# Editing a minibinder against a fungal DUF952 protein

The starting design is a 72-residue minibinder that rests its third and fourth helices against a DUF952 domain-containing protein from Sordariomycetes. Every verdict on binding comes from a prediction, and the structures too are computed rather than measured.

Target sequence: MVIPPPPSPLPEFVYKITLEAPPSPIPESYPLSELDQKDGFVHLSTSWQIPTTAGLFFQNELSFYLIKLRLANFDQASVKWDEVEDTNGCPHLYGNFGAKDVVDVKEFRREEGETWGEVFEKEEAKAWMV

Starting design: QLSPELSRRIRRRVARRPLSPDEREAFEKVLGGGPEIDEGEVGLKILREAPSYKVAVSLVRLFQRAVREELQ

Structure prediction before any mutation:
């Protein structure tokens, strides 16, 4: 199978992960990251994928940001749910997002010695990431 | 921060895997330098140097497996 079916039900929100603070105010067209440009789509994540992504890639990072986006704002034909190992399909947006799509922005921080998994098990984090 | 000896064994264990050309190129860029591997930096470096997210995930998982196997 090349591409799995989308999750059912679809999540209400998907998230853009950034290491640096997003532009404020968020522009009408969000600047593409190098990875997004290279791959030809915007990399997004579901709430259940984020702890894994942070644990794999942000082991030395003490903070990063999540931009919460309303999935229904996008043409669903433009969102492909591509299989990446152990992720149940990563949402890839063939297009872009901007200020009208953003519901909220939150910085997540950890202490030295705390894992990202521990951060995302906290009730505050779970309540925000739906 | 892995010792030089452990770093060498981990590099060898990853290099023995049947890496795709893209995985091998990223492996050489990230893990080919210096005697010591900073385990905490490897993930972000791979993410930046790999040609795609799919390659980055694959290589990070191979590295993490190699670390676990050497520490058993």
């Amino acid at each position: 199978m090349v591409i799995p079916p989308p999750p059912s039900p679809l999540p209400e929100f998907v998230y853009k992960i950034t290491l640096e603070a997003p532009p404020s105010p968020i522009p009408e067209s969000y600047p593409l990251s190098e990875l997004d440009q290279k791959d030809g789509f915007v990399h997004l994540s579901t709430s259940w994928q984020i702890p894994t992504t942070a644990g794999l890639f942000f082991q030395n990072e003490l903070s990063f940001y999540l931009i919460k986006l309303r999935l229904a704002n996008f043409d669903q034909a433009s969102v492909k749910w591509d299989e990446v190992e152990d992720t149940n399909g990563c949402p890839h947006l063939y297009g872009n997002f901007g200020a009208k799509d953003v519901v909220d922005v939150k910085e997540f921080r950890r202490e030295e010695g705390e894992t990202w998994g521990e951060v995302f098990e906290k009730e505050e984090a779970k309540a925000w990431m739906v | 921060q892995l010792s030089p000896e452990l770093s060498r064994r981990i590099r060898r264990r990853v290099a023995r895997r049947p890496l795709s050309p893209d995985e091998r190129e990223a492996f050489e860029k990230v893990l080919g330098g210096g005697p010591e591997i900073d385990e905490g930096e490897v993930g972000l470096k791979i993410l930046r140097e790999a040609p795609s997210y799919k390659v980055a995930v694959s290589l990070v998982r191979l590295f993490q497996r190699a670390v676990r196997e050497e520490l058993q």

On binder helix 3, G40 makes a backbone-to-backbone hydrogen bond with target N60, and L44 lies against target L19, F58 and E61. Binder L47 joins Y53, A56, V57 and V60 of helix 4 around target F57. The backbone of binder A50 hydrogen-bonds to target K38, and binder R61 forms a salt bridge with target D86.

Each round edits the reference, meaning the best binder so far, beginning with the starting design.

## Round 1: L44V+Q64I

Problem: How do two branched hydrophobic replacements fare?

Solution: L44V+Q64I ranks lower, with no reliable pose. Binder L44 had touched target L19, F58 and E61, while binder Q64 only grazed the surface. Valine may be too short, but the two edits cannot be separated here.

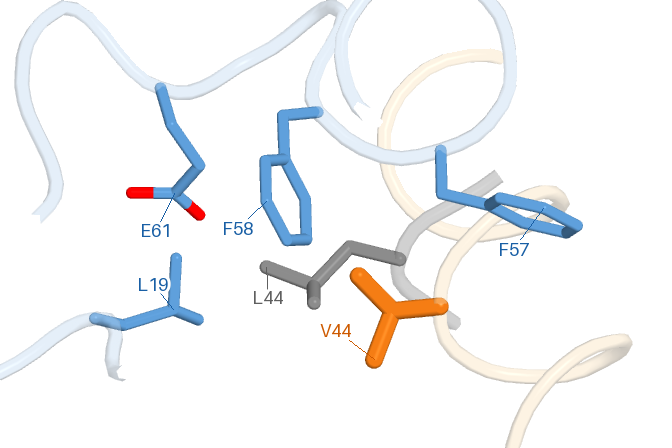
L44V near target L19, F57, F58 and E61, with the old side chain gray, the new one orange and target residues blue. Here and below, any dashes link polar atoms that lie close in one sampled model; the text goes by what most predictions agree on, which may be fewer bonds.

## Round 2: G40S+L44R

Problem: What happens when helix 3 becomes more polar?

Solution: With G40S+L44R, predicted affinity falls and the binder's placement becomes uncertain. Arginine could pair with target E61, but may suit the hydrophobic L19 and F58 poorly. Alternatively, serine may crowd the backbone bond to target N60.

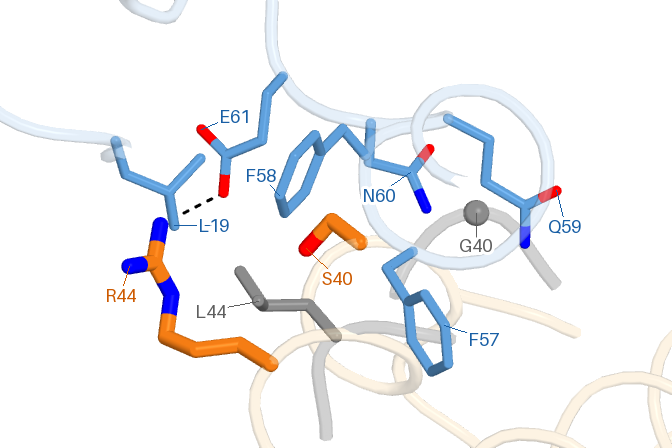
G40S+L44R near target L19, F58, N60 and E61.

## Round 3: L47V

Problem: Does side-chain length matter beside target F57?

Solution: L47V comes out behind in the prediction. Leucine had reached the target's F57 ring, and the variant has no dependable pose. Valine probably falls short of the ring, and is also less suited to helices.

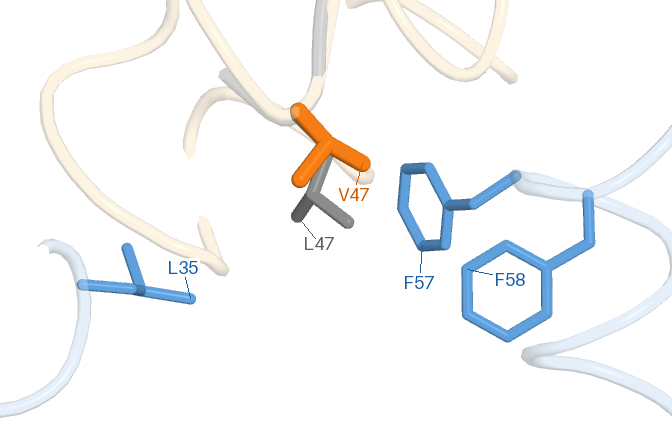
L47V overlaid on the reference pose, near target L35, F57 and F58.

## Round 4: Y53V

Problem: What follows from exchanging tyrosine for valine on helix 4?

Solution: Y53V ranks lower and cannot be placed with confidence. Tyrosine had contacted target L35, H43, F57 and V84 and hydrogen-bonded to target T53. Valine has neither the broad ring nor the hydroxyl, which likely explains the drop.

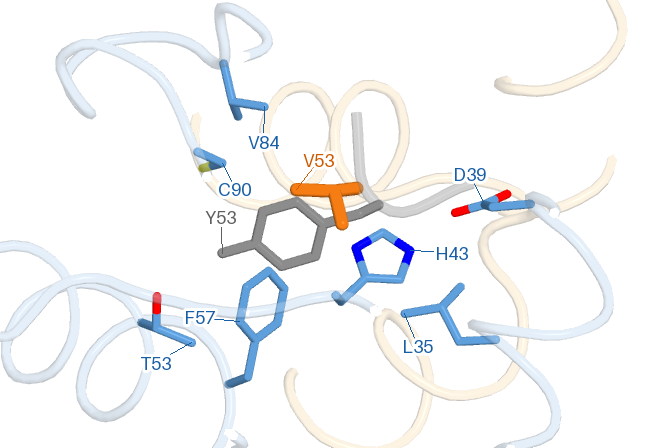
Y53V overlaid on the reference pose, near target L35, H43, T53, F57 and V84.

## Round 5: L44N

Problem: How does a polar residue of similar size compare with leucine?

Solution: Predicted affinity falls with L44N, and no convincing pose emerges. An amide needs hydrogen-bond partners, which the side chains of target L19 and F58 cannot supply, so this position appears to prefer hydrocarbon.

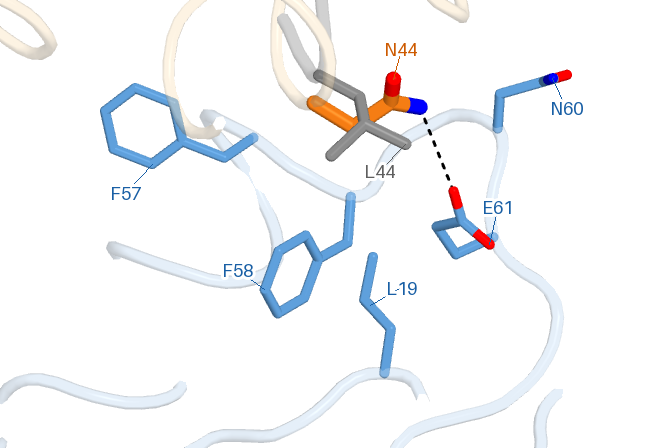
L44N near target L19, F58 and E61.

## Round 6: Q64F

Problem: What does an aromatic ring do at the interface's edge?

Solution: Q64F ranks about level and is not kept. Like glutamine, phenylalanine only brushes target L56 and Q59. Binder Y53 gains packing against target T53, while the bonds to target K38 and D86 disappear, changes that may offset each other.

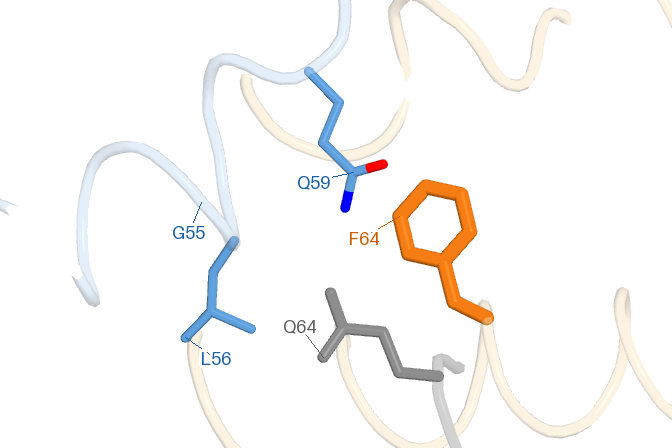
Q64F near target G55, L56 and Q59.

## Round 7: A56V+V57I

Problem: How does a little more bulk around target F57 fare?

Solution: A56V+V57I comes out behind, without a trustworthy predicted pose. Both original residues touched target F57, and binder V57 also met target V84. Either enlargement could crowd an already filled space.

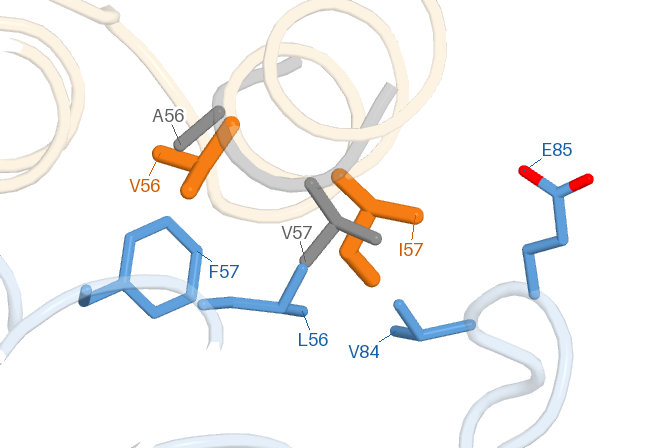
A56V+V57I overlaid on the reference pose, near target L56, F57, V84 and E85.

## Round 8: R61N

Problem: What if a short, neutral residue replaces arginine?

Solution: R61N ranks lower, leaving the pose unresolved. Arginine had lain along target E85 and paired with target D86. Asparagine probably lacks the reach and charge to engage this acidic loop.

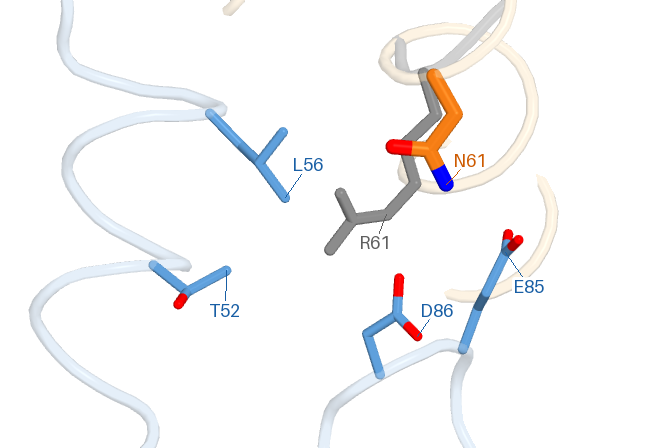
R61N overlaid on the reference pose, near target L56, E85 and D86.

## Round 9: Y53L+A56L

Problem: How do two leucines compare with one large and one small residue?

Solution: Y53L+A56L lowers predicted affinity and gives no reliable placement. Both original residues met target F57. Losing tyrosine's bond to target T53 could be responsible, as could overfilling alanine's space.

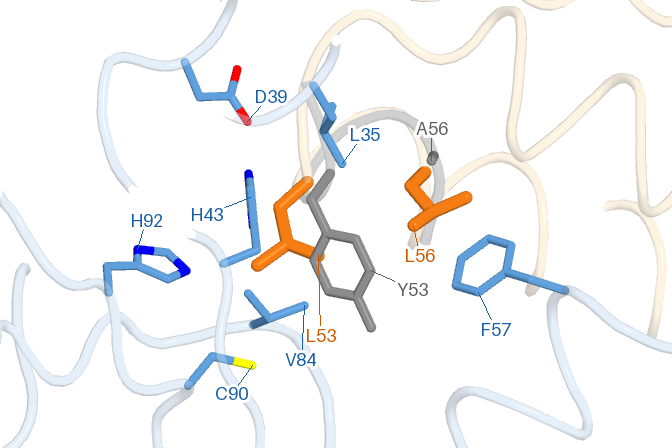
Y53L+A56L overlaid on the reference pose, near target L35, H43, F57 and V84.

## Round 10: D38E

Problem: What does lengthening an acidic loop residue do?

Solution: D38E ranks higher and becomes the reference. Both side chains merely skim target N60, and binder R61 loses its salt bridge to target D86. The contacts do not explain the gain.

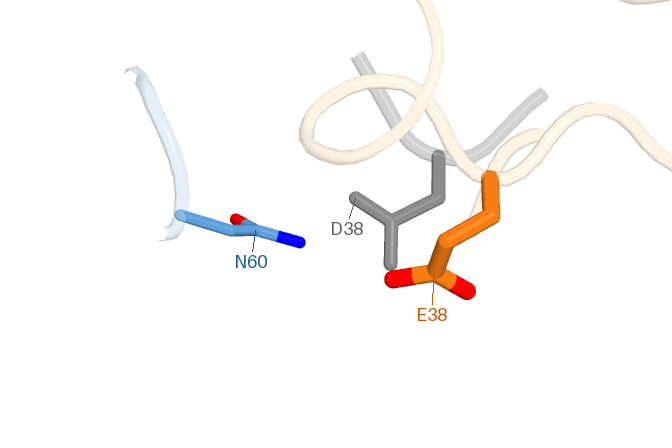
D38E near target N60.

## Round 11: E41A

Problem: What happens when a glutamate on helix 3 is trimmed?

Solution: Predicted affinity rises with E41A, which joins D38E in the reference. Alanine, like glutamate, hardly touches target N60, but binder E38 now hydrogen-bonds to it. Removing a nearby negative charge may let E38 settle there.

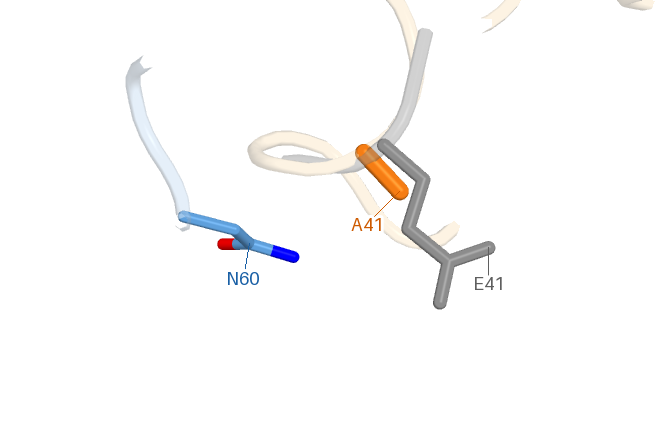
E41A near target N60.

## Round 12: G40A

Problem: How does adding one methyl group to helix 3 fare?

Solution: G40A comes out behind in the prediction. Alanine keeps the backbone bond and adds contact with target Q59 and N60, while binder R61 gains contact with target E85. However, binder E38 loses its bond to target N60, suggesting that the methyl disturbs the local fit.

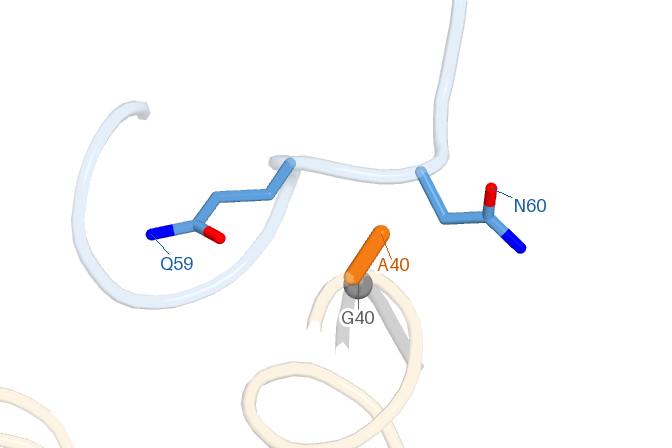
G40A near target Q59 and N60.

## Round 13: R61N

Problem: With the salt bridge to target D86 gone, how does asparagine compare?

Solution: R61N ranks far lower, with no dependable pose. In this reference, arginine rests against target L56, so its long side chain may matter for packing as well as charge.

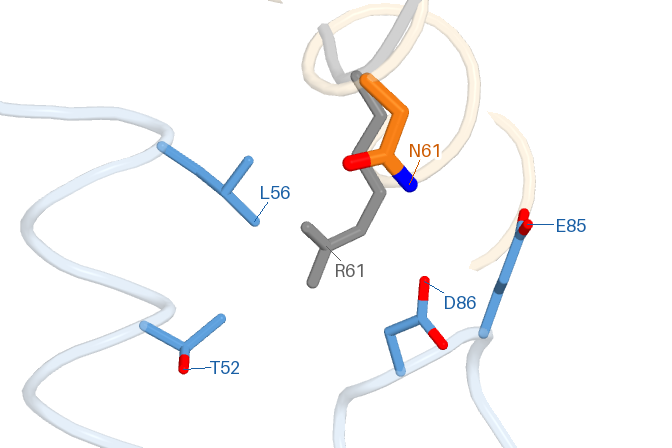
R61N overlaid on the reference pose, near target T52, L56, E85 and D86.

## Round 14: E38V+Q64Y

Problem: What comes of valine in the loop and tyrosine at the edge?

Solution: Predicted affinity falls sharply with E38V+Q64Y. Tyrosine settles against target L56 and Q59 and hydrogen-bonds to the latter, where glutamine made only glancing contact. Valine gives up the bond to target N60 and finds no stable partner. That loss is a plausible cause, though neither edit is tested alone.

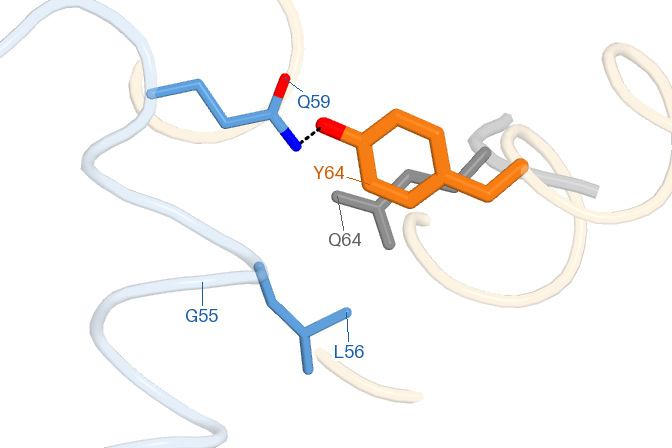
Q64Y near target G55, L56 and Q59.

## Round 15: R48L+V60W

Problem: How does more hydrophobic surface on both helices fare?

Solution: R48L+V60W comes out far behind in the prediction and cannot be reliably positioned. Binder R48 had made a backbone hydrogen bond to target K38, and binder V60 sat against target L56 and F57. Tryptophan may be too large there, although losing arginine could also contribute.

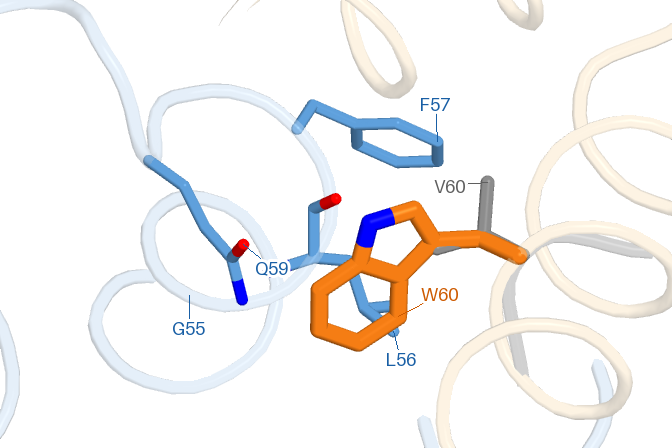
V60W overlaid on the reference pose, near target G55, L56, F57 and Q59.

## Round 16: K54M

Problem: Does the charge of a peripheral lysine matter?

Solution: K54M ranks lower. Lysine grazed target E83 and V84, and methionine grazes only E83. Such faint contacts explain little, but longer-range attraction to the acidic loop may be lost.

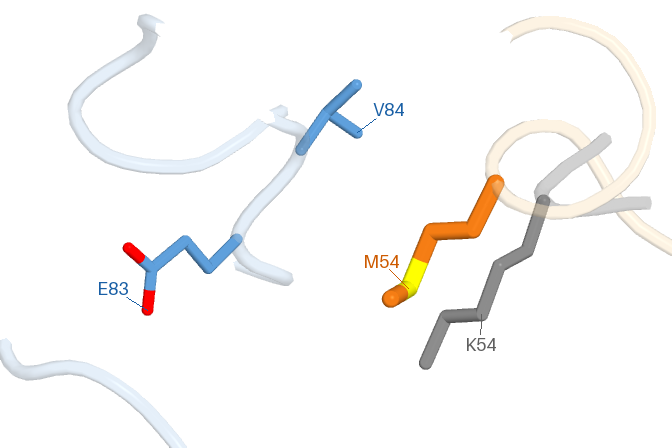
K54M near target E83 and V84.

## Round 17: P35D+L47Y

Problem: What do a loop aspartate and a ring on helix 3 bring?

Solution: P35D+L47Y ranks higher, and both edits enter the reference. Where leucine met only target F57, tyrosine spans target T53, F57 and F58. Binder L44 also gains contact with target E61, and binder R61 with target E85. Binder position 35 has no lasting target contact before or after, so the ring is the likelier contributor, though its effect is not isolated.

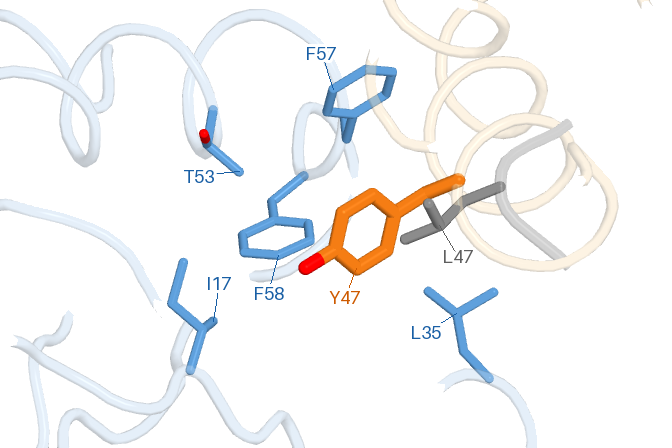
L47Y near target I17, L35, T53, F57 and F58.

## Round 18: L44V

Problem: With binder Y47 nearby, how does valine fare at position 44?

Solution: L44V lowers predicted affinity. Valine keeps contact with target L19 and E61 and the backbone bond to target F57, but misses target F58, suggesting that leucine's reach matters. Binder E38 also loses its bond to target N60, and binder K29 approaches the like-charged target K38. A new bond from binder Q64 to the backbone of target L56 apparently does not compensate.

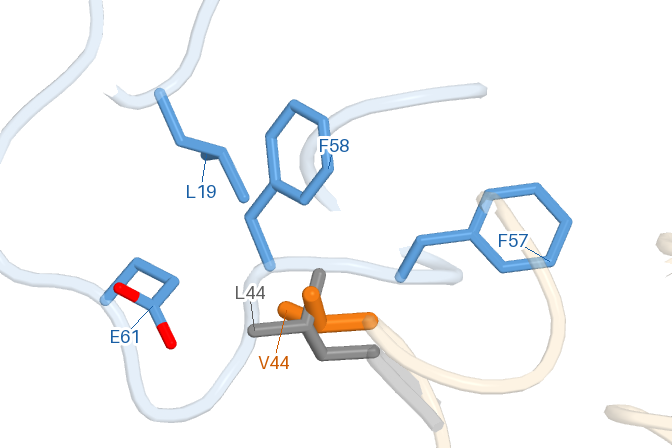
L44V near target L19, F57, F58 and E61.

## P35D+D38E+E41A+L47Y

The best design is the reference from round 17. It ranks far higher than the start and has a confidently predicted interface.

Final design: QLSPELSRRIRRRVARRPLSPDEREAFEKVLGGGDEIEEGAVGLKIYREAPSYKVAVSLVRLFQRAVREELQ

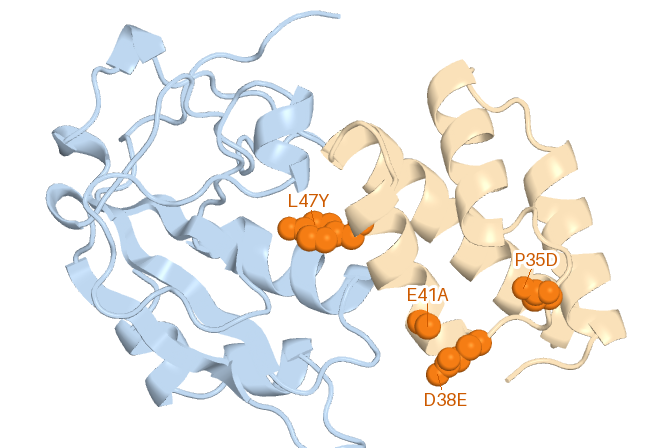
The final complex, with the target pale blue, the binder pale orange and the side chains that differ from the start as orange spheres.

## What this target wants from a binder

The predictions favor a close hydrophobic fit around target F57: tyrosines at binder positions 47 and 53, alanine at 56, and valines at 57 and 60. In the final model, binder Y53 also hydrogen-bonds to target Q49 and T53. At binder position 44, leucine supplies the length and hydrophobicity to span target L19 and F58.

Around this core, they favor binder E38 bonding to target N60, with glycine at 40 and alanine at 41. Positive residues suit the acidic rim: binder R48 pairs with target E20, binder R61 pairs with target E85 while resting on target L56, and lysine outranks methionine at binder position 54.

The predictions argue against shortening binder residues 44, 47, 53 or 61, making 44 polar, or enlarging 40. Extra bulk at binder positions 56, 57 and 60 also looks unfavorable, although that evidence comes only from paired edits.